# Nanobody replacements against a bacterial integrase SAM-like domain

The site on this bacterial protein, an integrase SAM-like N-terminal domain-containing protein, posed a problem of mixed chemistry. Its helices and loops set aromatic and aliphatic side chains beside acidic and basic ones, so a binder had to cover nonpolar surface without stranding polar groups away from water. Every structure and outcome described here was computed, and none was measured.

Target sequence: MSNEIREQFVRDMQVAGLAAGTQEKYLSSVDLFFKATWLSPEGVTEQDVQTFLIGLRKRDVARETFRGYRFALECLFANTLGRDWALFTKKNCARRPSGVCRRR

Starting nanobody (VHH): QVQLVETGGGLVQAGGSLRLSCAASGSTSNIFIIGWFRQAPGKEREFVATIWVGSGRTYYADSVKGRFTISRDNGKNMVYLQMHSLKPEDTAIYYCAAMAFRDNKGDRFEEYWGQGTQVTVSS

The predicted pose of the binder on its target:
Amino acid sequence: MSNEIREQFVRDMQVAGLAAGTQEKYLSSVDLFFKATWLSPEGVTEQDVQTFLIGLRKRDVARETFRGYRFALECLFANTLGRDWALFTKKNCARRPSGVCRRR
Amino acid sequence: QVQLVETGGGLVQAGGSLRLSCAASGSTSNIFIIGWFRQAPGKEREFVATIWVGSGRTYYADSVKGRFTISRDNGKNMVYLQMHSLKPEDTAIYYCAAMAFRDNKGDRFEEYWGQGTQVTVSS
């Protein structure tokens, strides 16, 4: 991840009012995503992020760990980078039959 | 443990072609991405190409786009880098690398590297 995008991501999380600990967790999760995949931000597609998240599901990672990556990547790609991906729409969360939508 | 062994390096004239191979052995089932990197003398190691093991999606550095192709043979645990229209600037040690999940319950990744194969492009 380039320094410019990283700095913008930090600023956007601060403007969104995320707690300092949450900002650190999301930044770490995003940094690990790019380290693990060797992708550049401009080259990442919705399918790449989906493939990574499915991989975590198949490895049966803890629920909190999975959600950390999911929300961090959503903050980066949807909020900071402006990607319009169905993967990160609130409608997907709000459509659950149980009424449980999402965690922050 | 994962071992990666590169083959196919050598000396080639500018404009020529070369195919690098990377053989993966050991505990390869947790590998999710494999790539090629290169390092020229006095320069930092740079990204060349990657391929996702599951989806087969590929990515290339701008400097090699259109000239290099990464591919994978699922049945043989082999990854290839086909290089065409080679330039003197492509002269480097080429490394195969793999990223693997460490275990079923963690988000830890392990990075594996081959020893490299020399590619020299003469003008």

Numbering runs sequentially along each chain, without an antibody numbering scheme. Each step applied one or more replacements to the reference, the best design up to that point, and was compared with it.

## Aromatic contacts and the edge at target Asp48

Step 1, F109V, scored far below the reference. In CDR3, Phe109 had rested against the target's Leu32, Ala36 and Phe52. The valine variant could not be placed with confidence, so its contacts were unknown. A short, branched side chain probably could not fill the space that the ring had occupied.

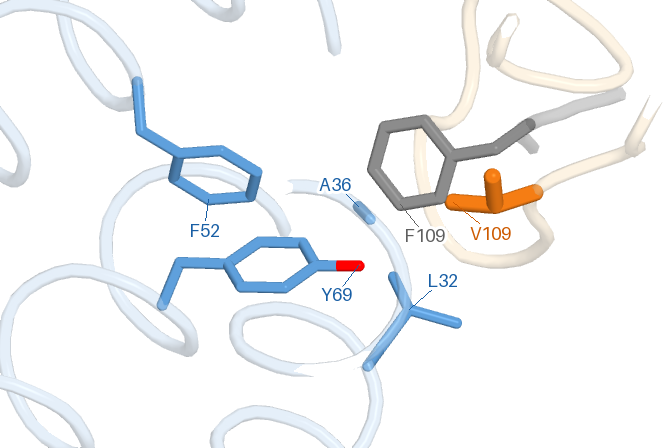
F109V near target Leu32, Ala36, Phe52 and Tyr69, with the old side chain in gray, the new one in orange and target residues in blue. These views use one predicted model apiece and draw its polar contacts as dashes; the text counts only contacts that most of the models share.

Y59F, in step 2, scored below the reference. Tyr59 of CDR2 had touched target Leu39 and hydrogen-bonded to target Asp48, whereas phenylalanine kept only the Leu39 contact. Binder Glu111 gained a salt bridge to target Lys35, but Phe109 lost target Phe52. The hydroxyl seemed useful beside the carboxylate, at least in this early design.

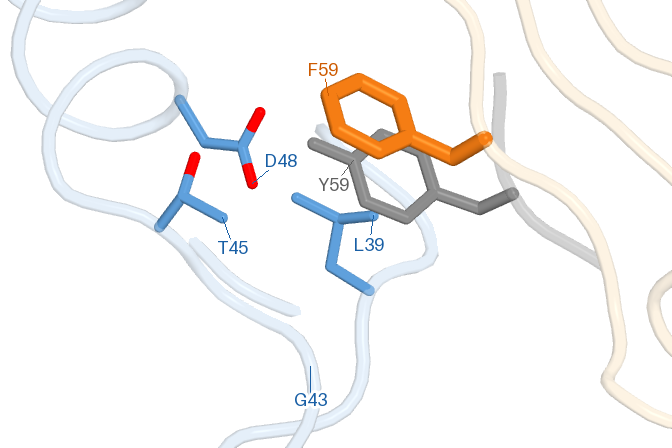
Y59F with target Leu39, Gly43, Thr45 and Asp48.

Step 3 introduced A97W and scored below the reference. Ala97, at the base of CDR3, had lain against target Trp38. No reliable pose emerged for the variant, but a position where a methyl group already reached the target plausibly had little room for an indole.

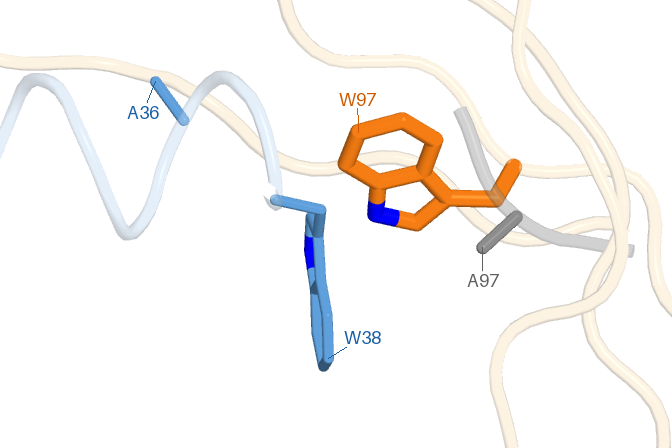
A97W beside target Ala36 and Trp38.

With R57S, step 4 scored about level with the reference. Arg57 of CDR2 had formed a salt bridge with target Asp48, which serine only grazed. The ion pair apparently added little net benefit, perhaps because water competed for both charges. Arg57 stayed.

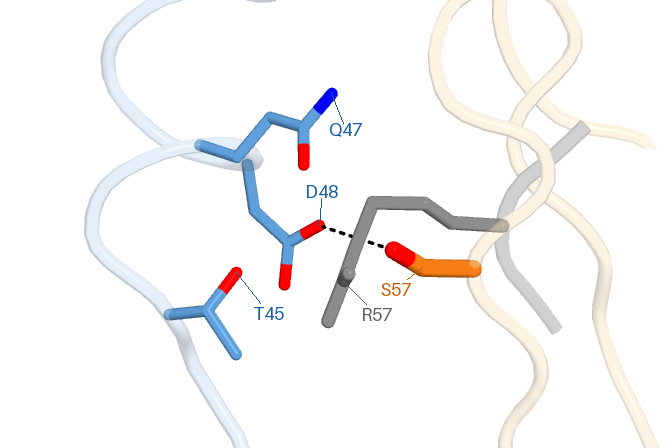
R57S near target Thr45, Gln47 and Asp48.

F109H left step 5 far below the reference. As with valine, no dependable pose remained to compare with the contacts of Phe109 to target Leu32, Ala36 and Phe52. Histidine is aromatic but smaller and more polar, so the two results together suggested a need for both bulk and nonpolar character.

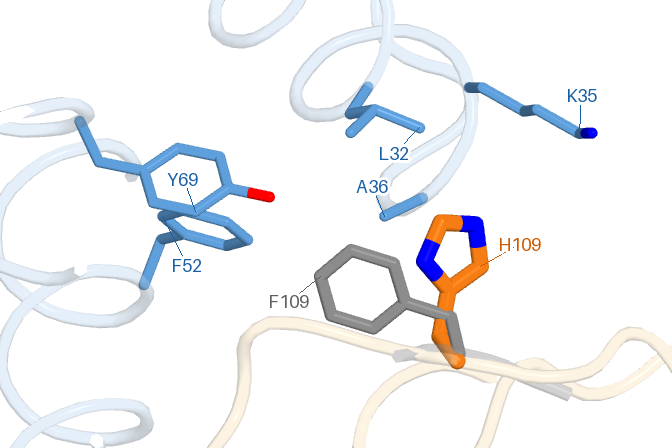
F109H, laid onto the earlier design's pose, with target Leu32, Lys35, Ala36, Phe52 and Tyr69.

## The surface from target Ala36 to Arg59

In step 6, M99N scored far above the reference and replaced it. Met99 of CDR3 had packed against target Ala36 and Trp38. Asparagine kept both contacts and added a hydrogen bond to the Ala36 backbone. Binder Trp52 also gained contact with target Asp48, and Phe101 with target Phe52. The amide probably satisfied a backbone group that methionine could only cover.

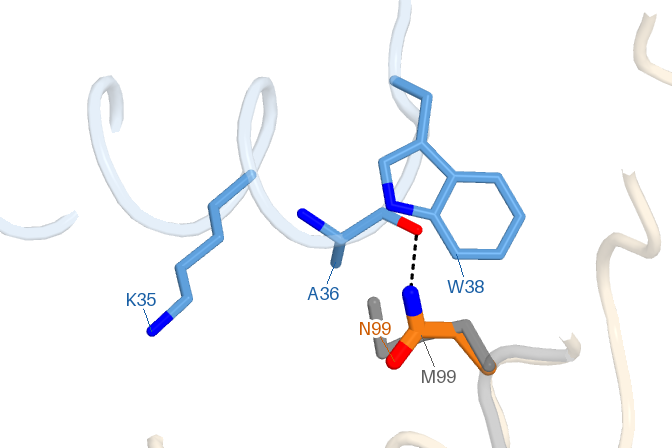
M99N with target Lys35, Ala36 and Trp38.

The pair N30K + F101I, step 7, scored below the new reference. Asn30 of CDR1 had hydrogen-bonded to target Arg59, while lysine hardly reached it and brought a like charge. In CDR3, isoleucine kept the contacts of Phe101 with target Leu56 and Arg59, but exchanged Phe52 and Gly55 for Val61. A backbone hydrogen bond to Arg59 moved from binder Ser29 to Ile31. Either replacement could have caused the decline.

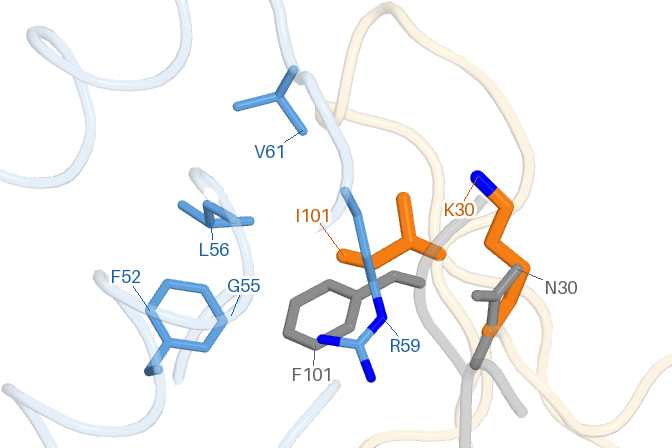
F101I + N30K with target Phe52, Gly55, Leu56, Arg59 and Val61.

Step 8 made W52N, which scored below the reference. Trp52 of CDR2 had spanned target Thr37, Leu39, Asp48 and Thr51, and hydrogen-bonded to Asp48. Asparagine merely brushed Thr51. Binder Phe101 and Phe109 lost some packing too, and a backbone bond to target Arg59 shifted from Ser29 to Asp103. The indole likely suited this spot by combining a broad face with a hydrogen-bond donor.

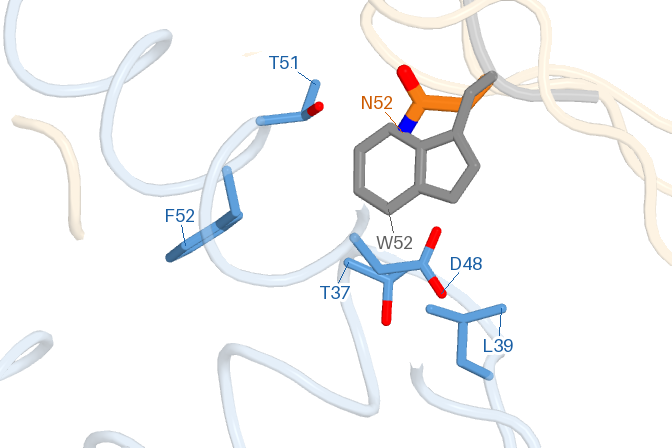
W52N with target Thr37, Leu39, Asp48, Thr51 and Phe52.

For I33L + G106R, step 9, the result was far below the reference. Leucine in CDR1 touched target Thr37 and Trp38 just as Ile33 had. In CDR3, Gly106 had made a backbone hydrogen bond to target Tyr69, and arginine found no lasting contact. Binder Trp52 lost its hold on target Asp48 as well. The loop may have needed glycine's conformational freedom, although neither replacement was tested alone.

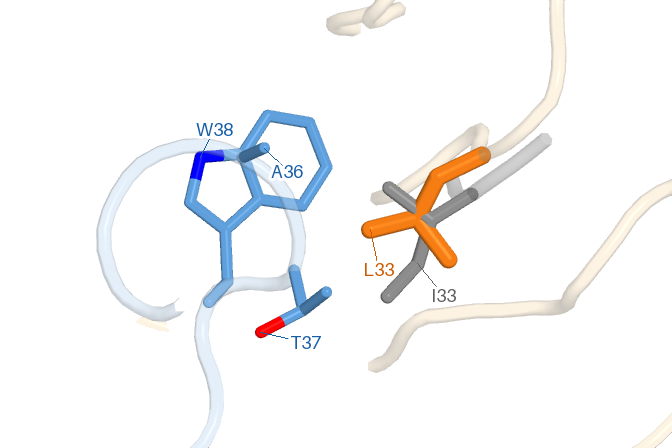
I33L beside target Ala36, Thr37 and Trp38.

Step 10 combined S55D + F101V, scored above the reference and was carried forward. Ser55 of CDR2 had scarcely touched target Thr51, whereas aspartate hydrogen-bonded to it. Valine gave up the contacts of Phe101 with target Phe52, Gly55 and Leu56, keeping Arg59. The backbones of binder Asn30 and Ile31 bonded to Arg59 as the earlier Asn30 bond disappeared, and binder Arg57 reached the backbone of target Gln47. The added polar contacts may have outweighed the lost packing, but the credit could not be divided.

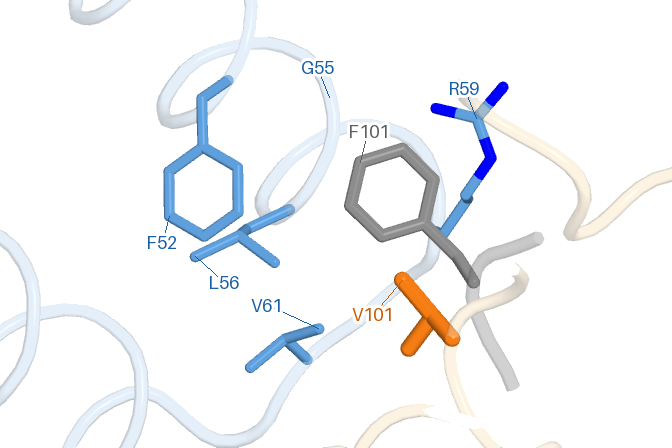
F101V with target Phe52, Gly55, Leu56, Arg59 and Val61.

V53H + A97D, in step 11, scored far below the reference. Position 53 in CDR2 remained only marginally in touch with target Arg59. Asp97 lay against target Trp38 as alanine had, which probably meant shielding a carboxylate from water. Binder Phe32 gained target Gly55, but Trp52 lost its bond to target Asp48, and Phe109 lost target Leu56 and Tyr69. A buried charge was a plausible cause, with the histidine's share unresolved.

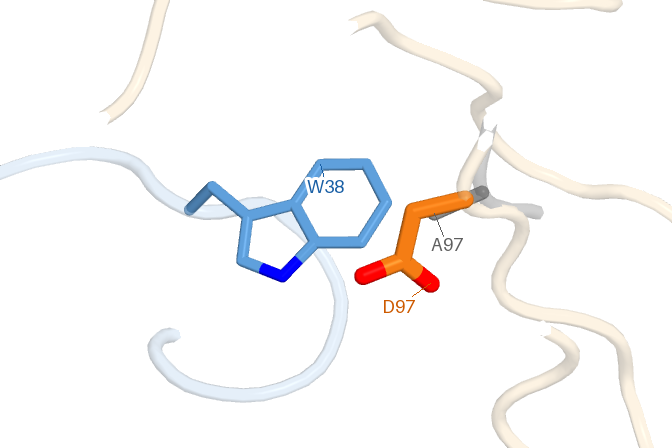
A97D against target Trp38.

## Charges around target Arg59

Step 12, G54D, scored above the reference and took its place. Gly54 of CDR2 had made no consistent contact, and aspartate formed a salt bridge with target Arg59. Binder Phe32 also settled against that arginine, while at target Thr65 a backbone bond from Lys105 appeared and packing from Asp107 was lost. An unused position had apparently supplied a well-placed countercharge.

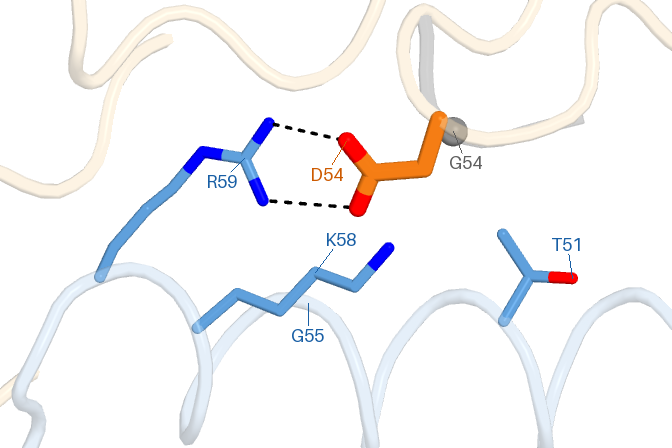
G54D with target Thr51, Gly55, Lys58 and Arg59.

At the same position, D54Q took step 13 below the reference. Neutral glutamine lay against target Thr51 and Ile54 instead of pairing with Arg59. Binder Asn99 regained target Trp38, but the Phe32 and Lys105 contacts from step 12 vanished, as did packing between Val101 and target Val61. This supported the inference that the negative charge mattered more than simply having a side chain there.

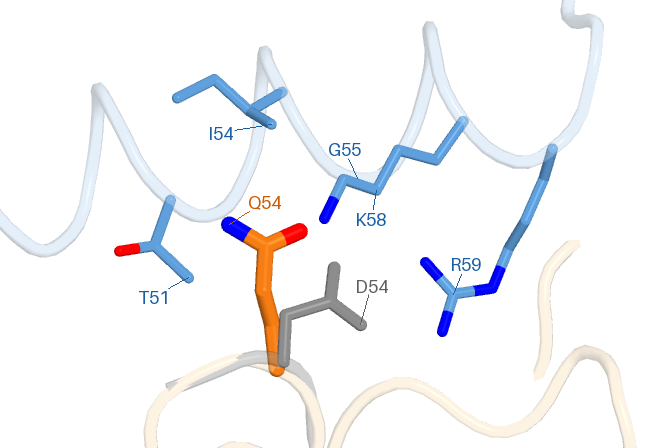
D54Q with target Thr51, Ile54, Gly55, Lys58 and Arg59.

F32D, step 14, scored far below the reference. Phe32 of CDR1 had packed against target Ala36, Phe52 and Arg59, and aspartate traded all of that for a salt bridge to Arg59. Binder Asp54 switched from Arg59 to target Lys58, while Val101 and Phe109 lost packing. The new acid seemed to displace an existing partner of the arginine while removing a useful nonpolar surface.

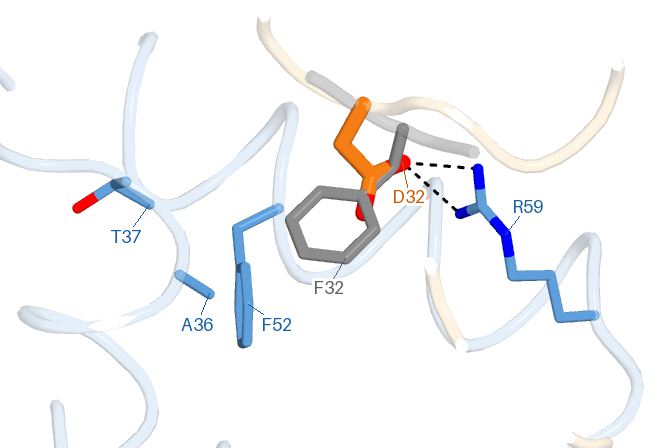
F32D with target Ala36, Thr37, Phe52 and Arg59.

## Loop edges along target Arg59 to Thr65

Step 15, N30S + K105S, scored on a par with the reference and was not kept. By then Asn30 of CDR1 only skimmed target Arg59, and serine did likewise. In CDR3, Ser105 preserved the hydrogen bond of Lys105 to target Thr65, as might be expected for a bond made by the binder's backbone.

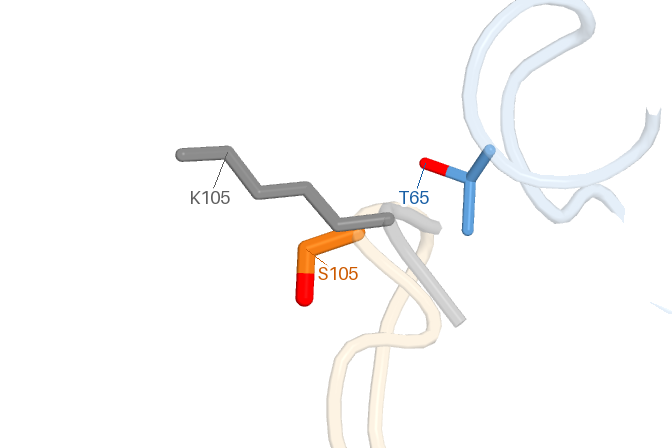
K105S beside target Thr65.

S29G scored neither clearly above nor below the reference in step 16. Serine and glycine at this CDR1 position both had only glancing contact with target Arg59, so there was probably little to lose. Ser29 was retained.

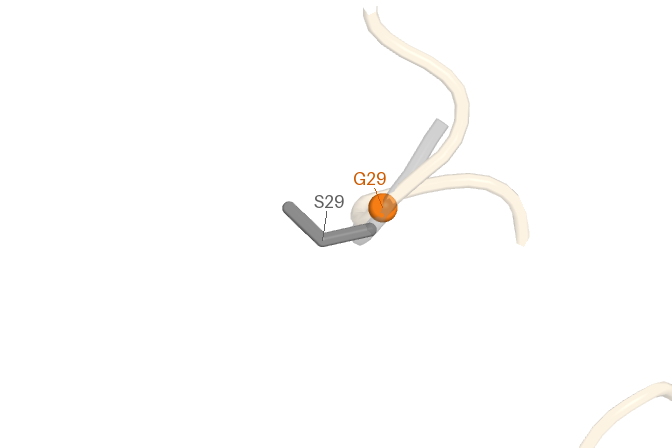
S29G, with no target residue close enough to be drawn.

In step 17, N104V scored about even with the reference, which stood. Asn104 of CDR3 had shared a backbone-to-backbone hydrogen bond with target Ala62, while valine only lightly touched target Asp60, Val61 and Ala62. The contacts did not explain why losing that bond cost so little.

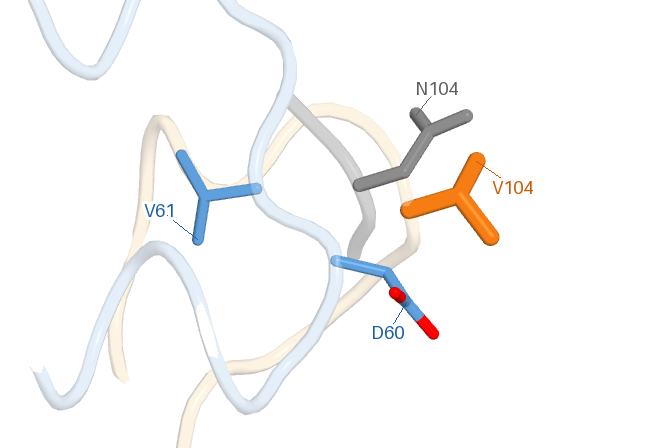
N104V near target Asp60 and Val61.

## The interface as a whole

The best design was the reference from step 12, carrying G54D + S55D + M99N + F101V. It scored far above the starting nanobody, and its interface was predicted with confidence.

Final sequence: QVQLVETGGGLVQAGGSLRLSCAASGSTSNIFIIGWFRQAPGKEREFVATIWVDDGRTYYADSVKGRFTISRDNGKNMVYLQMHSLKPEDTAIYYCAANAVRDNKGDRFEEYWGQGTQVTVSS

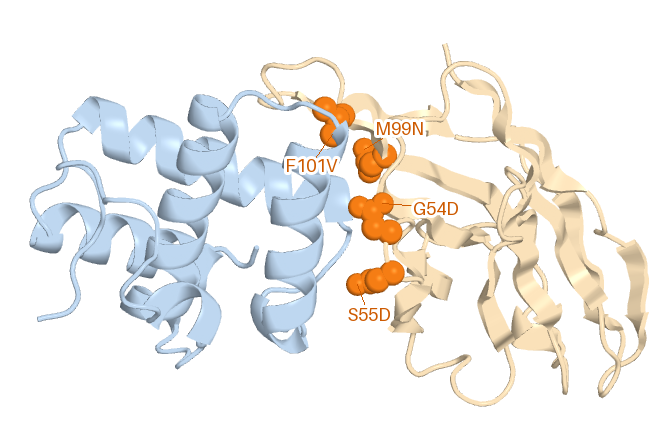
The final complex, with the target in pale blue, the binder in pale orange and side chains that differ from the start as orange spheres.

The predictions favored a binder anchored by large aromatic side chains. Phe109 covered target Leu32, Ala36, Phe52, Leu56 and Tyr69, Phe32 lay across target Ala36, Phe52 and Arg59, and Trp52 joined broad packing to a hydrogen bond with target Asp48. Tyrosine was preferred to phenylalanine at binder position 59, although its bond to Asp48 was absent from the final model. Against target Trp38, the results pointed to a small, uncharged residue at position 97.

Around those anchors, the predictions favored short polar side chains with specific partners: Asn99 for the backbone of target Ala36, and Asp54 for target Arg59. Asp55, facing target Thr51, was supported only together with Val101. Binder positions 29, 30, 57, 104 and 105 tolerated the replacements of steps 4 and 15 to 17. The changes to avoid were smaller or more polar substitutes for the aromatic anchors, even when they made a salt bridge, along with bulk at position 97 and, less certainly, charge there or loss of Gly106.